Target, a DUF59 domain-containing protein from Hyphomicrobiales: MRDDEISPARRADDALRTLLDPETDVGIVDLGLIYALEVDSAGVATVVMTTTARGCPVADHLREAVAIRLAAVEGIERVDVTLTWDPPWTPDRMVRSD

Starting design, a 91-residue minibinder: SPYVRTIDDLLAAFRAEIAAMDGRSEDEQRRILAAARERAARLAAQLPLSPKKRRRLRKLLRIYAEYAETGDPEVVAEFLYHRLEAVLYAP

The two are predicted to dock like this:
């Protein structure tokens, strides 16, 4: 049903939505940490991401967690994850409930 | 205002409190940061936060109390401010 009709890019997005920021327990997608996610026809996933502040102690761990989670997605053959703080994260990037 | 009605009020109070760290010795900065963390918790009790947000906030403040033991107080305070924004405003 849904799995047969879902693109690798959609599966990658769904997978990222399962990851939480370990300091806040807020989902990394809801927190606005994913600046870009692209999956090409060869199954190469390219992610540009950030953390809420430069030099965050868990930044490299989170980058690695993203890479590992996406590598397990059907249709993803390779994952390239880039951390950046340009532009810097701001709270406006979050999905807000109010 | 002597009381907190919104998340923005809490964050502004925290920012004002950690601004007092400027120019102080590291020991004084650590004491200011500790007081600011405790006050943030007390002010958050005045807000209508869900149980989920209260758990996230409690965890965040515990983690940052640990970071404050070994980290540069000014850097730890800046990181904590942004995580408070994230926890308090997230869905």
């Amino acid at each position: 049903m849904r799995d047969d009709e879902i693109s690798p890019a959609r599966r990658a997005d769904d997978a990222l939505r399962t990851l939480l920021d370990p300091e806040t327990d807020v989902g990394i997608v809801d927190l606005g940490l994913i600046y870009a996610l692209e999956v090409d026809s060869a199954g190469v996933a390219t992610v540009v991401m950030t953390t809420t502040a430069r030099g965050c102690p868990v930044a490299d761990h989170l980058r690695e967690a993203v890479a590992i989670r996406l590598a397990a997605v059907e249709g993803i053959e390779r994952v390239d994850v880039t951390l950046t703080w340009d532009p810097p994260w701001t709270p406006d990037r979050m999905v807000r409930s109010d | 205002s002597p009381y907190v009605r919104t998340i923005d009020d809490l964050l502004a109070a925290f920012r004002a409190e950690i601004a007092a760290m400027d120019g102080r010795s590291e020991d004084e900065q650590r004491r200011i940061l500790a007081a600011a963390r405790e006050r943030a918790a007390r002010l958050a009790a005045q807000l209508p936060l869900s149980p989920k947000k209260r758990r996230r906030l409690r965890k965040l403040l515990r983690i940052y109390a640990e970071y404050a033991e070994t980290g540069d107080p000014e850097v730890v305070a800046e990181f904590l401010y942004h995580r408070l924004e994230a926890v308090l405003y997230a869905p």

The site is mostly loops and brings together three parts of the target: the acidic stretch D21 to V26 with nearby D30 and L31, the segment T52 to V58, and residues between W89 and S97. The binder meets it with helices 3 and 4 and a short tail. All structures and binding outcomes here are computed predictions, with no laboratory measurements behind them.

Each step changes the baseline, the best design so far, and is compared with it. Substitutions always refer to the binder.

## Step 1: K59E

Q: Binder K59, in helix 3, forms a salt bridge with target D25 and a hydrogen bond to the backbone of target P22. Does K59E strengthen the binder's hold?

A: No, predicted binding gets far weaker, and the variant cannot be placed reliably on the target. Glutamate cannot donate that hydrogen bond, and its negative charge probably repels target D25.

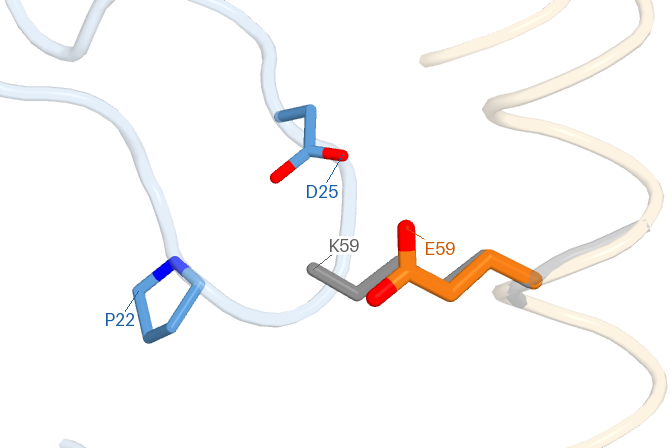
K59E overlaid on the baseline pose near target P22 and D25, with the old side chain gray, the new one orange and target residues blue. Throughout, dashed lines are the polar contacts of just the one model drawn; the discussion ignores those that don't recur across predictions.

## Step 2: R83H+P91Y

Q: Binder R83, in helix 4, forms a salt bridge with target E23, rests against T24 and hydrogen-bonds to T52. The binder's terminal P91 touches target D30 and V95. True or false: R83H+P91Y strengthens binding.

A: False; predicted binding is much weaker, with no dependable pose. Histidine is shorter and mostly uncharged, so it may lose the salt bridge, but the effects of the two substitutions cannot be separated.

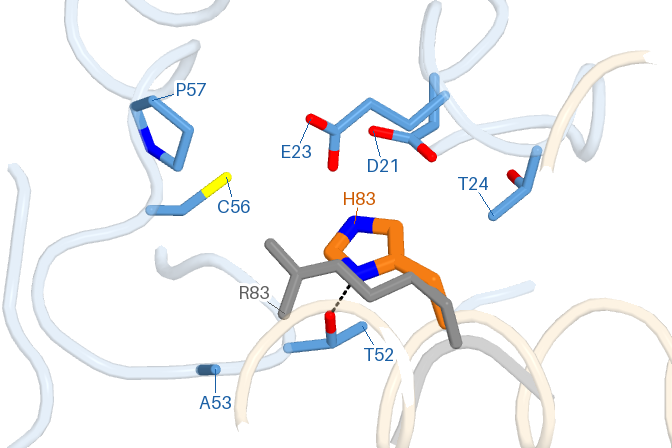
R83H among target residues including E23, T24 and T52.

## Step 3: L60R

Q: Binder L60, in helix 3, only grazes target E23. Is L60R affinity-enhancing, affinity-reducing or affinity-neutral?

A: Strongly affinity-reducing in the prediction, which leaves the binding arrangement uncertain. A positive charge beside an acidic loop is evidently not enough. Arginine may crowd the neighbouring contacts or disturb packing that leucine supports.

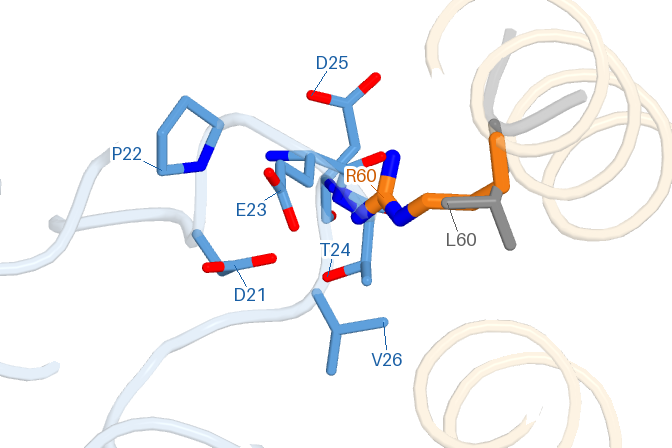
L60R superimposed on the baseline pose beside target D21 to V26.

## Step 4: V87Y

Q: Binder V87, in helix 4, sits against target T24. Up, down or flat: how does V87Y affect binding?

A: Predicted binding goes sharply down, and no clear pose emerges. The space beside target T24 probably suits a compact side chain better than a large aromatic ring.

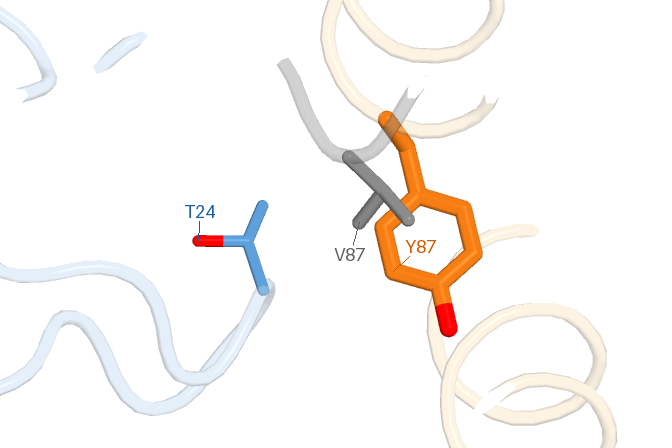
V87Y next to target T24.

## Step 5: I63Y+R83V

Q: Binder I63, in helix 3, brushes target P22 and E23, while binder R83 engages target E23, T24 and T52. Is I63Y+R83V worth synthesizing for tighter binding?

A: No, it is predicted to bind far worse, and its position on the target is unresolved. Valine cannot form arginine's salt bridge, and tyrosine adds bulk near the same loop. Either or both could be responsible.

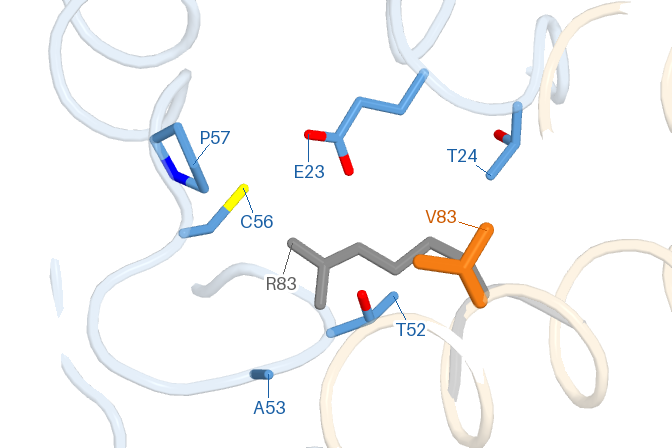
R83V overlaid on the baseline pose near target E23, T24 and T52.

## Step 6: Y64L

Q: Binder Y64, in helix 3, lies against target E23 and hydrogen-bonds to it. How would you classify Y64L: affinity-enhancing, affinity-reducing or neutral?

A: Affinity-reducing, by a large predicted margin and without a trustworthy pose. Leucine stays hydrophobic but has neither the ring nor the hydroxyl, suggesting that target E23 needs more from this position than a greasy neighbour.

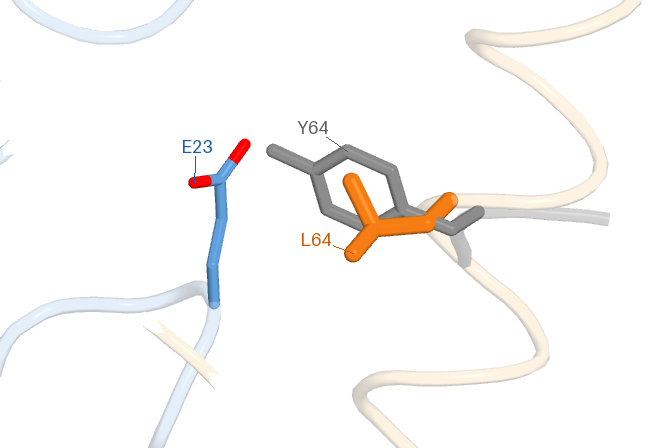
Y64L beside target E23.

## Step 7: V87T+P91L

Q: Binder V87 contacts target T24, and binder P91 contacts target D30 and V95. Does V87T+P91L tighten the binder's grip?

A: No, the predicted grip is far weaker, and the new contacts cannot be read reliably. Threonine makes a packing position more polar at similar size, while leucine removes proline's backbone constraint. Which matters more is unknown.

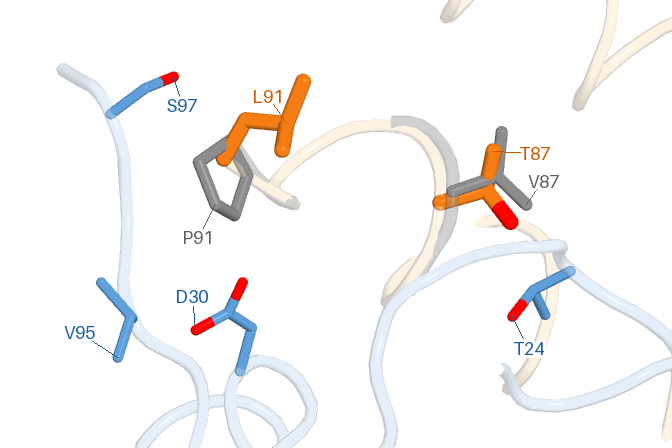
V87T+P91L laid over the baseline pose with target T24, D30, V95 and S97.

## Step 8: I63V

Q: Binder I63 makes only glancing contact with target P22 and E23. True or false: I63V strengthens binding.

A: False; binding is expected to weaken, and the pose becomes uncertain. Valine is just one carbon smaller, so isoleucine may fill space that matters more than its light contact suggests.

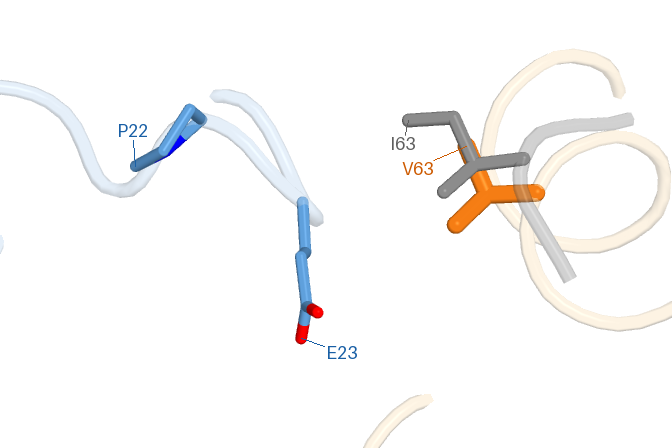
I63V near target P22 and E23.

## Step 9: A90F

Q: Binder A90, in the tail, rests on target V26. Which category fits A90F: affinity-enhancing, affinity-reducing or affinity-neutral?

A: Affinity-neutral, as modelled, so it is not kept. F90 touches target V26 and D30, and binder L60 gains contact with target E23. Binder P91 trades target D30 and V95 for R96, which binder Y89 lets go. The gains and losses appear to cancel.

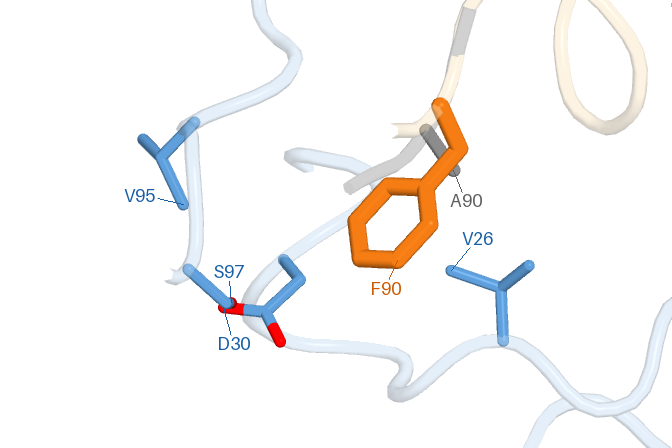
A90F with target V26, D30, V95 and S97.

## Step 10: I63F

Q: Binder I63 lies just within reach of target P22 and E23. Does I63F send binding up, down or leave it flat?

A: Far down in the prediction, with no settled pose. Since both smaller valine and larger phenylalanine do worse, this position probably depends on isoleucine's size and shape as well as its hydrophobicity.

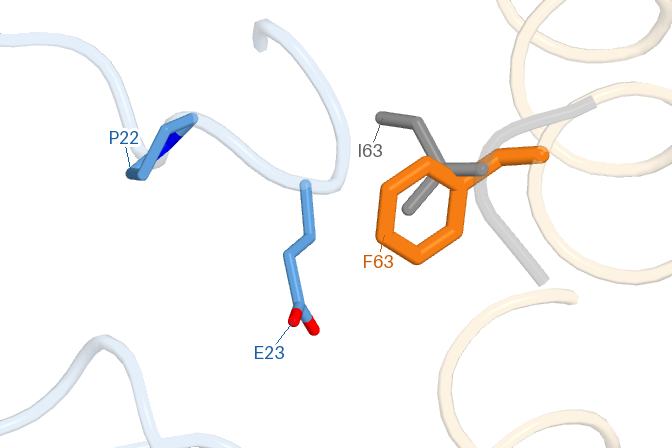
I63F beside target P22 and E23.

## Step 11: R83K

Q: Binder R83 pairs with target E23, touches T24 and hydrogen-bonds to T52. Is R83K worth making if the goal is tighter binding?

A: Yes, likely so: predicted binding improves, and R83K enters the baseline. K83 gives up the bond to target T52 but keeps E23 and T24 and adds a salt bridge to D21. Binder L60 also settles against target E23. Lysine's compact charged tip seems to fit the two acidic side chains better than arginine's broad one.

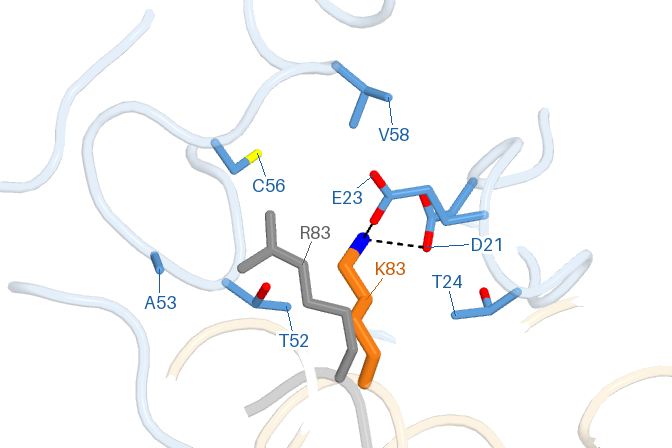
R83K among target residues including D21, E23, T24 and T52.

## Step 12: F79Q+A86G

Q: In helix 4 of the baseline, F79 lies against target A53, G55, C56 and P57, while binder A86 skims target L31 and M94. Classify F79Q+A86G: affinity-enhancing, affinity-reducing or neutral?

A: Affinity-enhancing by prediction, and both substitutions are carried forward with R83K. Q79 retains contact with target A53 and hydrogen-bonds to the backbone of G55. G86 only grazes target V26, L31 and M94, and binder P91 loosens from target V95. Glutamine may suit the loop's exposed backbone, or glycine may ease the fit, but neither is tested alone.

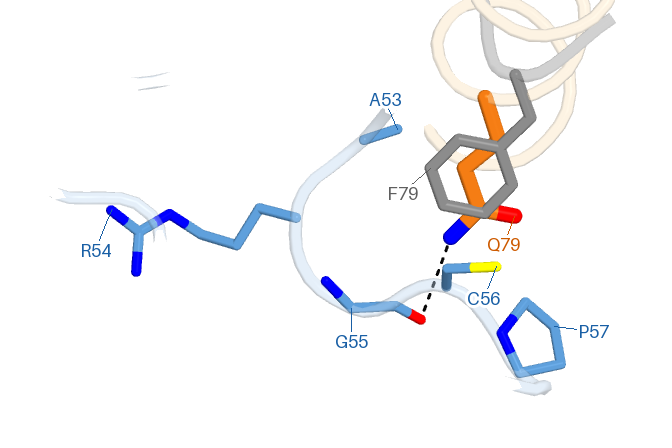
F79Q alongside target A53 to P57.

## Step 13: P91R

Q: Binder P91 now scarcely reaches target V95. Does P91R strengthen the hold on the target?

A: Yes, it strengthens predicted binding and joins the baseline. R91 lies along target V95, R96 and S97. No salt bridge appears, so the benefit probably comes from a long, flexible residue reaching the target's tail.

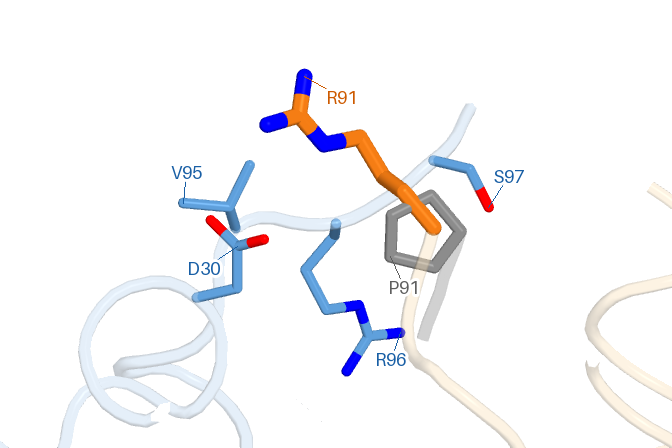
P91R with target D30, V95, R96 and S97.

## Step 14: G71A

Q: Binder G71, in the loop between helices 3 and 4, has no consistent contact with the target. True or false: G71A strengthens binding.

A: False; modelled binding gets much weaker. A71 has no consistent contact either, yet packing is lost elsewhere: binder Y67 with target E23, binder H82 with target T52, and binder Y89 with target P91. Glycine allows backbone angles that alanine disfavors, so this loop may set how the two helices meet the target.

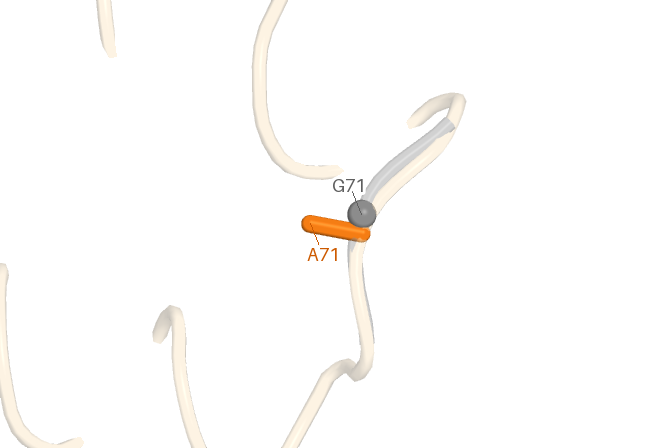
G71A, with no target residue near enough to be drawn.

## Step 15: I18V+Y67R

Q: Binder I18, in helix 1, makes no lasting target contact. Binder Y67, in helix 3, hydrogen-bonds to target E23 and leans on both E23 and P57. Is I18V+Y67R affinity-enhancing, affinity-reducing or affinity-neutral?

A: It is computed to be strongly affinity-reducing, with no reliable placement. Arginine probably cannot reproduce the way tyrosine spans two target loops, although I18V could also contribute by altering the binder's own packing.

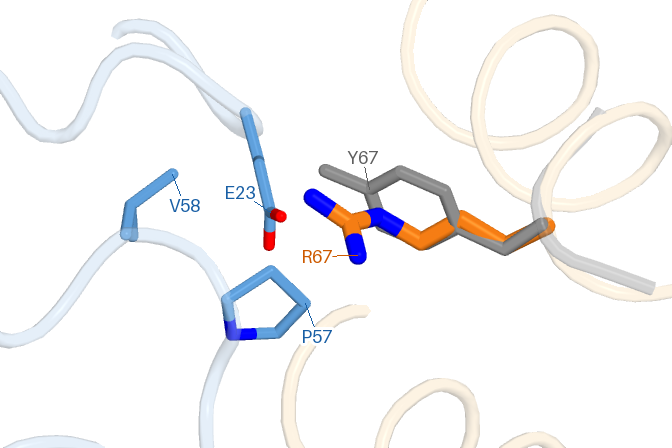
Y67R superimposed on the baseline pose near target E23, P57 and V58.

## Step 16: K83R

Q: Binder K83 forms salt bridges with target D21 and E23 and touches T24. Up, down or flat: what does K83R do to binding?

A: Predicted binding goes steeply down, and the pose is no longer well defined. This supports the preference for lysine in step 11. The effect is larger here, perhaps because the substitutions adopted since then leave arginine a poorer fit.

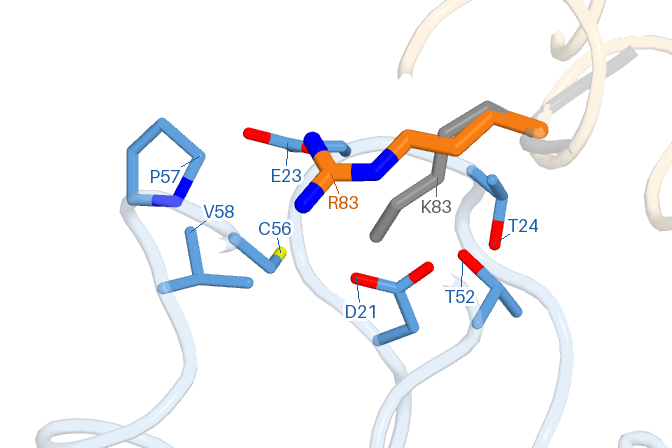
K83R overlaid on the baseline pose near target D21, E23, T24 and T52.

## Step 17: E85Q

Q: Binder E85, in helix 4, rests against target P91. Is E85Q worth synthesizing to get tighter binding?

A: No, it is expected to bind worse. Q85 still touches target P91, and binder H82 gains a hydrogen bond to the backbone of target T52. The contacts do not explain the decline, though the lost negative charge may matter.

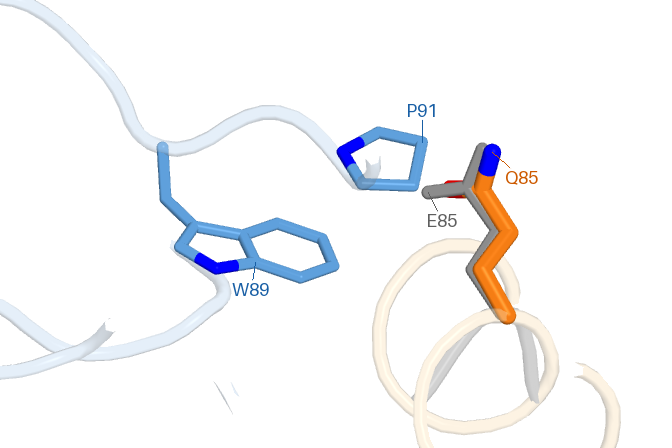
E85Q beside target W89 and P91.

## The resulting design

The best design carries F79Q+R83K+A86G+P91R. It is predicted to bind far better than the starting design, with a confidently modelled interface.

Its sequence: SPYVRTIDDLLAAFRAEIAAMDGRSEDEQRRILAAARERAARLAAQLPLSPKKRRRLRKLLRIYAEYAETGDPEVVAEQLYHKLEGVLYAR

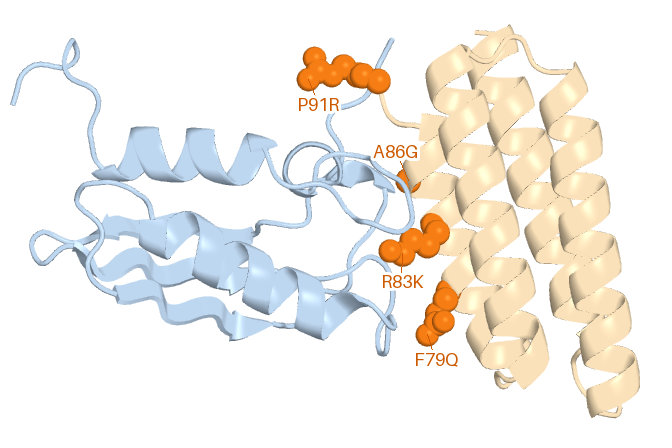
The final complex, with the target pale blue, the binder pale orange and side chains that differ from the start as orange spheres.

## What this target wants

The predictions favor a binder built around the target's acidic loop. Lysines at binder positions 59 and 83 supply the positive charges, the first for target D25 and the second for target D21 and E23. Binder Y64 and Y67 give target E23 both ring packing and hydrogen bonds. Binder R56 also holds target D25 and V26, though it is never varied. Around these contacts, the favored binder residues are the aliphatic L60, I63 and V87.

Beyond that loop, the predictions favor binder Q79 and G86 as a pair, with glutamine reaching the backbone of target G55, and binder R91 along the target's tail. They also favor keeping binder G71 in the connecting loop and E85 in helix 4.

The binder changes they discourage are reversing the charge at 59, adding arginine at 60, resizing 63, replacing the tyrosines at 64 and probably 67, returning to arginine at 83, and placing a bulky ring at 87. Extra bulk at 90 brings no predicted gain.